# Nanobody side chains at the surface of ferrous iron transport protein A

The target was ferrous iron transport protein A from Bacillota, a small protein involved in bacterial iron uptake. Its site combined a helix, strands and loops, with nonpolar patches beside charged residues.

Target sequence: MTDLFSLTRLEPGYSARISGLNACGEMRRRLQDIGFIPGTAVTCLQRSPLGDPTAYRIRGTVIALRREDAKNILLAKEASHEK

Starting nanobody: ELQLVESGGGLVQAGGSLTVSCAASGRTDSIFDMGWSRQAPGKERELVAGIKDDGSLKYADSVKGRFTISRDNAKNTLYLQMNSLKPEDTAMYYCAAVIVRNRNGLIRRMNSYWGQGTQVTVSG

Folding the sequences together gives this model.
Amino acid sequence: MTDLFSLTRLEPGYSARISGLNACGEMRRRLQDIGFIPGTAVTCLQRSPLGDPTAYRIRGTVIALRREDAKNILLAKEASHEK
Amino acid sequence: ELQLVESGGGLVQAGGSLTVSCAASGRTDSIFDMGWSRQAPGKERELVAGIKDDGSLKYADSVKGRFTISRDNAKNTLYLQMNSLKPEDTAMYYCAAVIVRNRNGLIRRMNSYWGQGTQVTVSG
Repeated sequence: MTDLFSLTRLEPGYSARISGLNACGEMRRRLQDIGFIPGTAVTCLQRSPLGDPTAYRIRGTVIALRREDAKNILLAKEASHEK
Repeated sequence: ELQLVESGGGLVQAGGSLTVSCAASGRTDSIFDMGWSRQAPGKERELVAGIKDDGSLKYADSVKGRFTISRDNAKNTLYLQMNSLKPEDTAMYYCAAVIVRNRNGLIRRMNSYWGQGTQVTVSG
């Protein structure tokens, strides 16, 4: 089973919209407070020179997430190329 | 700001060994991942080895079994032991660090730092 369209598949320079979260409890609430809610746009900015974590822009804020966290953030079916 | 200074590069014969070091100073009370990248003339910079704050290791396939990364947290010094060196390992070796500041759970902040590099030349 793959992570359907998780944030980990978004490459630097690309944007997508959040479709949902594969998390529950406090983890889910924290992600939602940051802005990972359906419809919000997220842009992948750059990967760490060490390959993990990855920096994203969401709601005008830059945050870094390790793969273990990003895999629980689901994207809409088609990630769009950054226009 | 976090400063990284590499040392230990030099000329070595093929099949030989060399250890390069990277001393970190400044923001050393921060939690950070560290690693080594290299760049040969005319090629893209590539990750060689990394070590996360939790001790997890990563190596490029081209160096597995030959190179060993380690970190002395008391001295904030990163090491790369290079054995069985080949001419293809000739490159400028750069130390990198990524500061992970936010420890309130999910959110991590990323600040990346690079050293000036140390040259490793492997003669055949």

All structures and binding outcomes here were computed, and none was measured. Residues are numbered sequentially along each chain, without an antibody numbering scheme.

Initially, the binder's CDR3 reached from the target's helix (M27 to I34), across the strand at A64, to the loop at P49 and L50. CDR1 and CDR2 formed salt bridges with target R66 and D52. Each mutant was made from the running best, beginning with this nanobody.

## CDR3 along the helix and strand

The first mutant was V98Q+L106Y. Binder V98 had rested on target P49 and L50, and binder L106 on the helix at M27, R30 and L31. The modelled interaction got weaker, and no reliable pose emerged. Either polar group may have suited its nonpolar patch poorly.

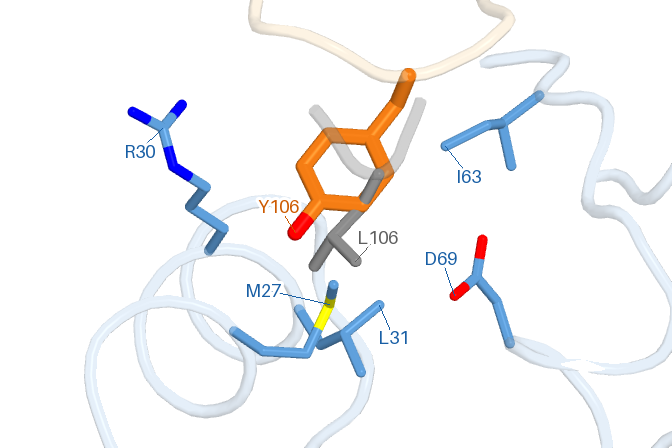
L106Y near target M27, R30 and L31, with the old side chain gray, the new one orange and target residues blue. In every panel, a dashed line is a polar contact in that particular model; some don't hold up in repeat predictions, and the text doesn't count them.

L106A+R108N altered the same leucine along with binder R108, which had shared a backbone hydrogen bond with target A64 and lain near target R66. Predicted binding weakened. The pose was uncertain, but shortening the leucine could have cost helix packing.

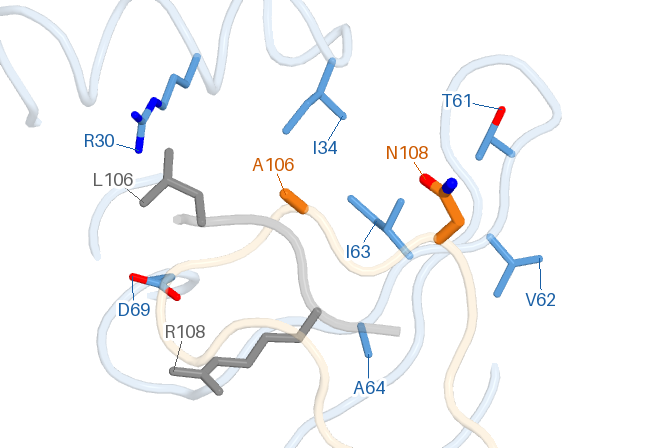
L106A+R108N laid onto the earlier pose, near target R30, I34 and A64.

I107V trimmed a binder side chain that had touched target I34 and I63. The modelled interaction stayed about as strong, and the change was not kept. Valine lay against target A64 and took over the backbone bond from binder R108, suggesting that the loop could sit in more than one way.

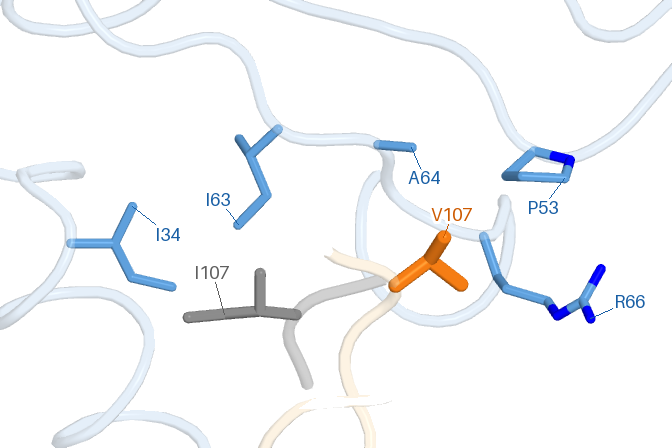
I107V beside target I34, I63 and A64.

R108I replaced the binder arginine that had contacted target A64. The modelled interaction got stronger, making this the running best. Isoleucine only grazed target V62, while binder I107 now made the backbone bond to A64. Relief of repulsion from target R66, or a resettled loop, seemed likelier reasons than packing by the new side chain.

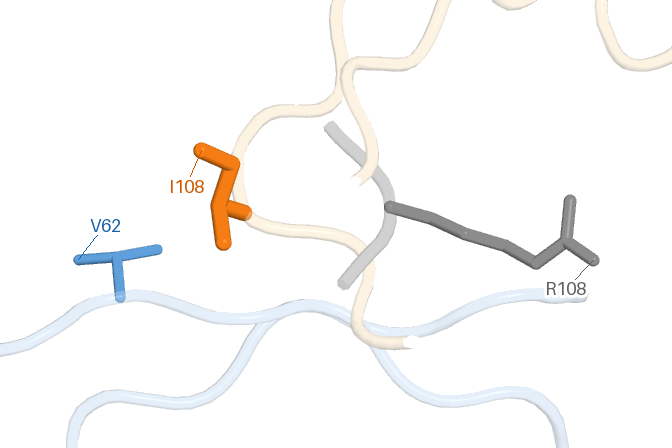
R108I near target V62, with the old binder laid onto the new pose.

With R108I carried forward, I107V was tried again, binder I107 now touching target P53 and A64. This time predicted binding weakened. Valine kept the backbone bond but no longer reached P53, which may explain why the same change fared differently in this background.

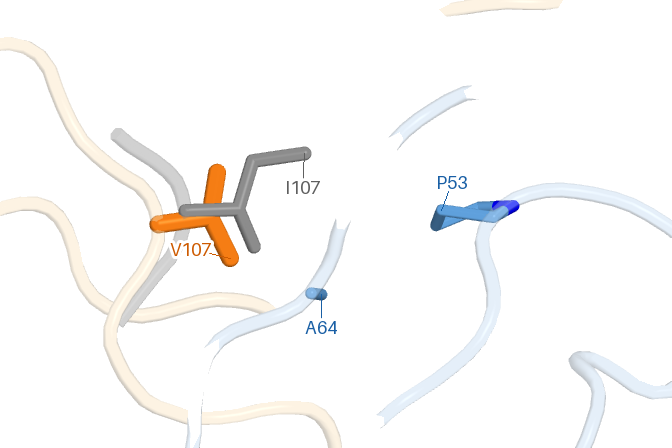
I107V beside target P53 and A64.

In R103W+S112T, binder R103 had lacked a lasting target contact, whereas S112 had touched target P49. The result was a weaker modelled interaction. Tryptophan found no steady partner, threonine stayed on P49, and binder F32 gained contact with target P53. These contacts did not explain the loss.

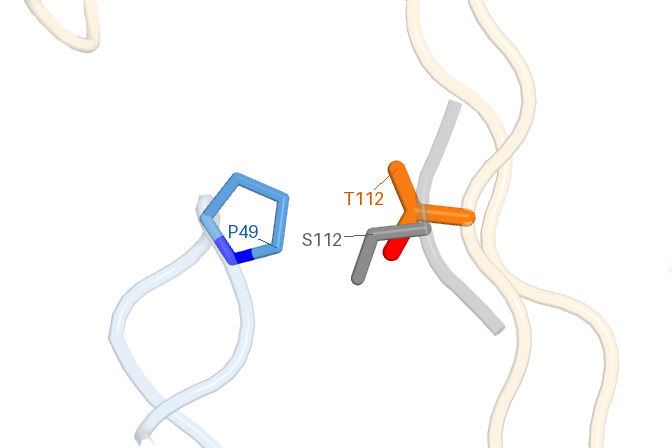
S112T against target P49.

## CDR1 and CDR2 facing the target's loops

D33S+I107V paired the valine change with replacement of binder D33, which had touched target L50 and formed a salt bridge with R66. Predicted binding fell, with no dependable pose. Losing the charge was a plausible cost, although I107V had already been unfavorable alone.

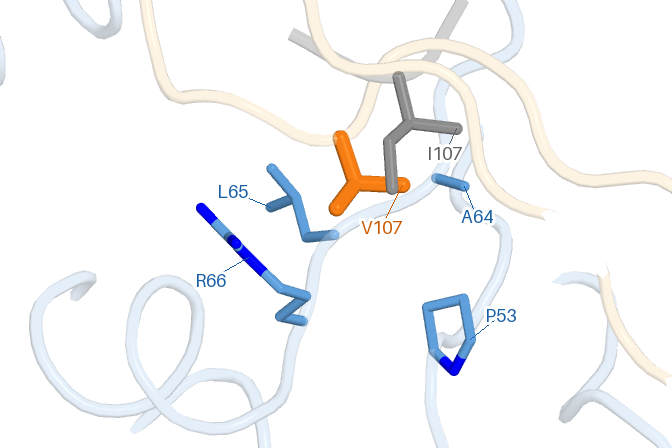
I107V near target P53, A64 and R66.

D33E kept the negative charge facing target R66 but added a carbon to the side chain. The modelled interaction became far weaker, and the binder could not be placed confidently. The salt bridge may have depended on aspartate's shorter reach as well as its charge.

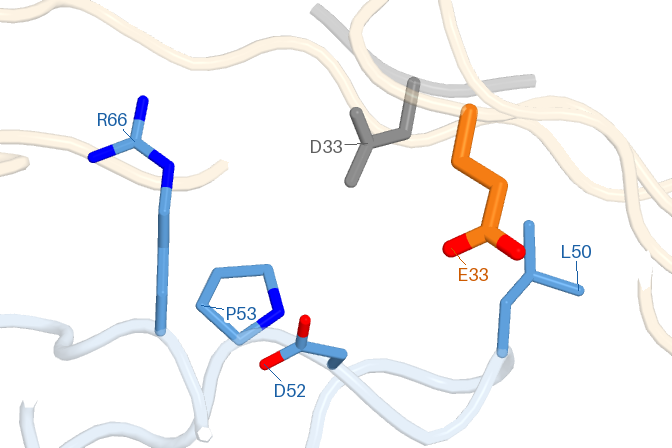
D33E among target L50, D52 and R66.

Next came F32P+L106G, where binder F32 had leaned on target R66 and L106 on target I34. Predicted binding dropped sharply, leaving the pose unresolved. Both changes removed nonpolar bulk and could have reshaped their loops, since proline restricts a backbone and glycine loosens it.

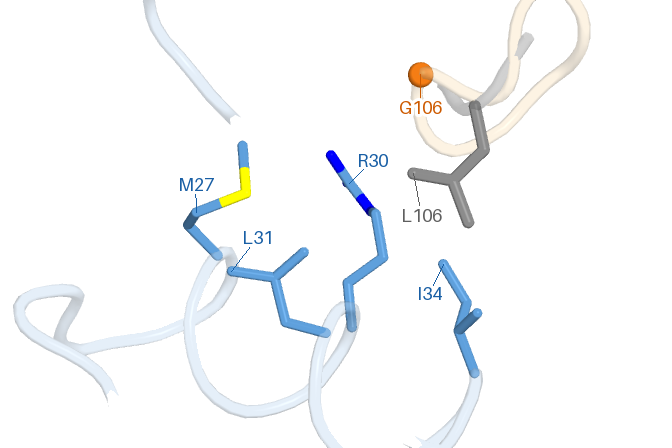
L106G beside target M27, R30, L31 and I34.

G35M added a side chain where the binder's glycine had only brushed target L50. The modelled interaction weakened. Yet methionine touched target P49 and L50, binder F32 reached P53, and binder K58 hydrogen-bonded to the L50 backbone. These added contacts left the decline unexplained.

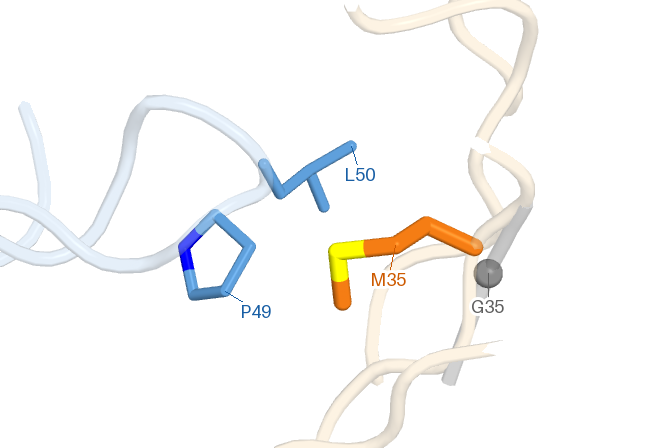
G35M beside target P49 and L50.

K52T replaced a binder lysine that had paired with target D52 while lying against the similarly charged R66. A much weaker modelled interaction followed, without a trustworthy pose. Any relief of repulsion was perhaps outweighed by losing lysine's long reach and its contacts.

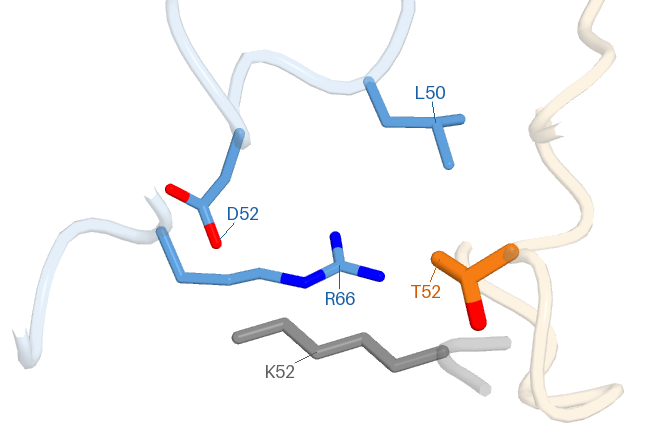
K52T near target L50, D52 and R66.

M34W+G35W put tryptophans at adjacent binder positions that had scarcely met target L50. Predicted binding was far weaker. No reliable pose was found, but such large rings could have crowded the interface or the nanobody's own core.

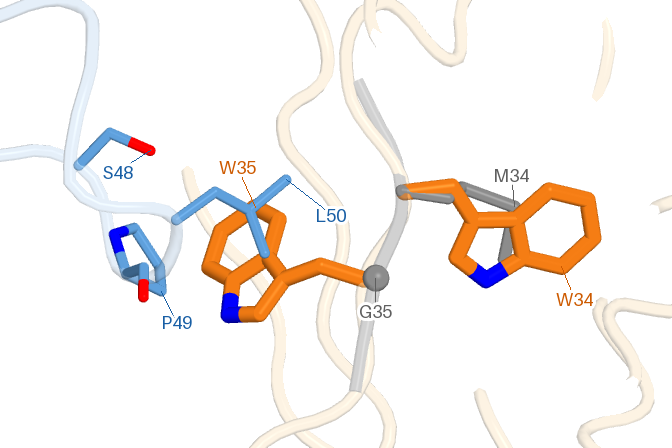
M34W+G35W laid onto the earlier pose, near target S48, P49 and L50.

## The strand surface and its flanks

I107Y+R109K changed binder I107, which had contacted target P53 and A64, and binder R109, which had no steady partner. The modelled interaction got far stronger, and both changes joined R108I in the running best.

Y107 kept the backbone bond to target A64, and K109 added one to V62. Binder F32, L106 and M110 gained contact with target P53, I63 and A55, respectively, while binder D33 left L50 and K52 lost its salt bridge. Because the new bond involved only backbone atoms, the pair may have helped by aligning CDR3 along the strand. Neither change could be credited alone.

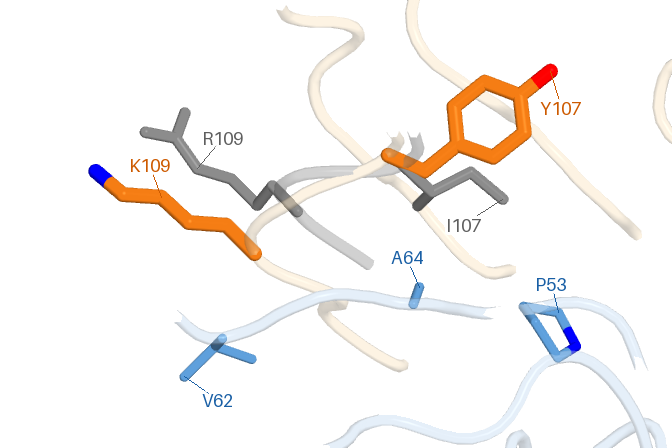
I107Y+R109K beside target P53, V62 and A64.

In V98L+M110D, binder V98 had touched target P49, and M110 had nestled among target Q46, S48, P53, A55 and A64. Predicted binding weakened greatly, and the pose was uncertain. Burying a charge in methionine's place was a likely penalty, though the larger leucine may have contributed.

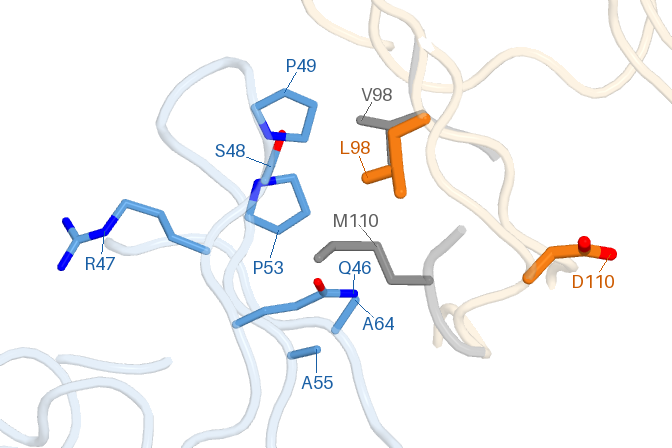
V98L+M110D laid onto the earlier pose, near target Q46, P49, P53 and A55.

M110Y changed only the binder methionine in that pocket. The modelled interaction got weaker. Tyrosine retained target Q46, A55 and A64 but not S48 or P53. Binder Y107 gained packing against A64, while K109 lost its backbone bond to V62. The rigid ring probably fitted less readily than flexible methionine.

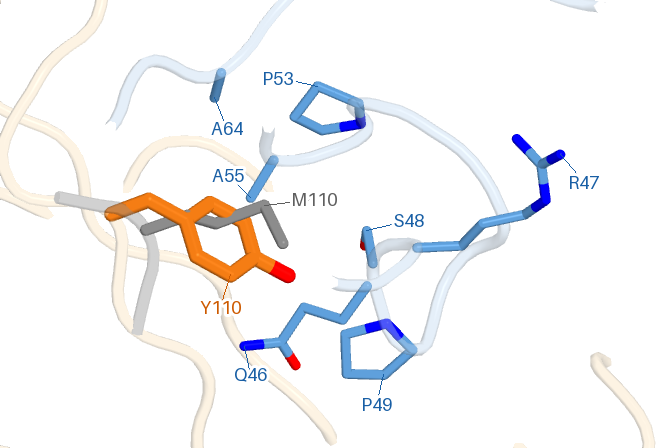
M110Y among target Q46, S48, P53, A55 and A64.

F32Q+L106W replaced binder F32, which had lain on target P53 and R66, and L106, which had met target M27, R30, I34 and I63. Predicted binding became much weaker. Glutamine only skimmed R66, and tryptophan sat against target R30, L31 and L65. Binder K52 regained its salt bridge, G105 bonded through its backbone to target R30, and Y107 packed against A64. These gains apparently could not offset the disturbed packing.

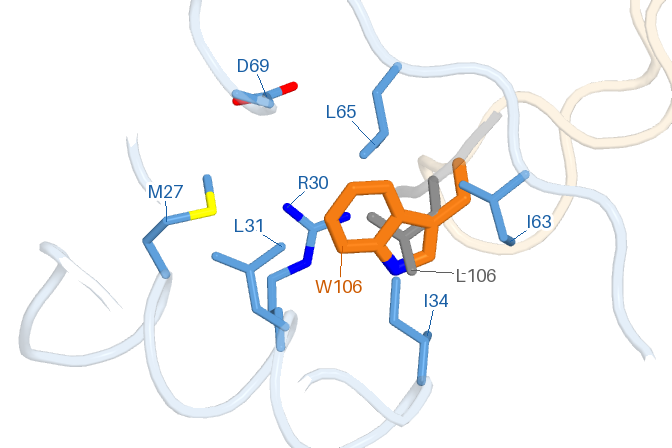
L106W near target R30, L31, I34 and L65.

## What the target wants from a binder

The overall best design carried I107Y+R108I+R109K. Its modelled interaction was far stronger than the starting nanobody's, and its interface was predicted with moderate confidence.

Final nanobody: ELQLVESGGGLVQAGGSLTVSCAASGRTDSIFDMGWSRQAPGKERELVAGIKDDGSLKYADSVKGRFTISRDNAKNTLYLQMNSLKPEDTAMYYCAAVIVRNRNGLYIKMNSYWGQGTQVTVSG

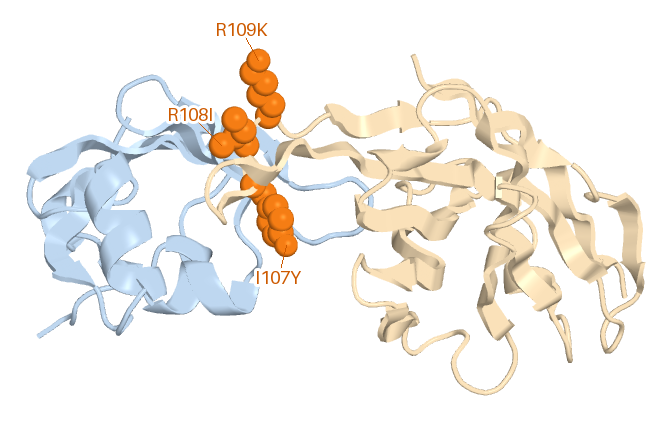
The final complex, with the target pale blue, the binder pale orange and the side chains of I107Y+R108I+R109K as orange spheres.

The predictions favored a CDR3 whose backbone paired with target V62 and A64, through Y107 and K109 with an uncharged isoleucine between them. On either side, they favored leucine at binder position 106 against the helix and flexible methionine at 110 in the pocket. Binder A96, V98, S112 and W114 covered target P49, and binder L47 met L50. Around target R66, the preferred binder kept aromatic F32, short acidic D33 and D53, and long K52.

The predictions argued against lengthening binder D33, shortening K52, adding bulk at G35 or placing a ring at 110. Every mutant that replaced F32, V98 or L106 also lost ground, although each carried a second change. Overall, a well-seated backbone and side chains of fitting size appeared to matter more than extra contacts.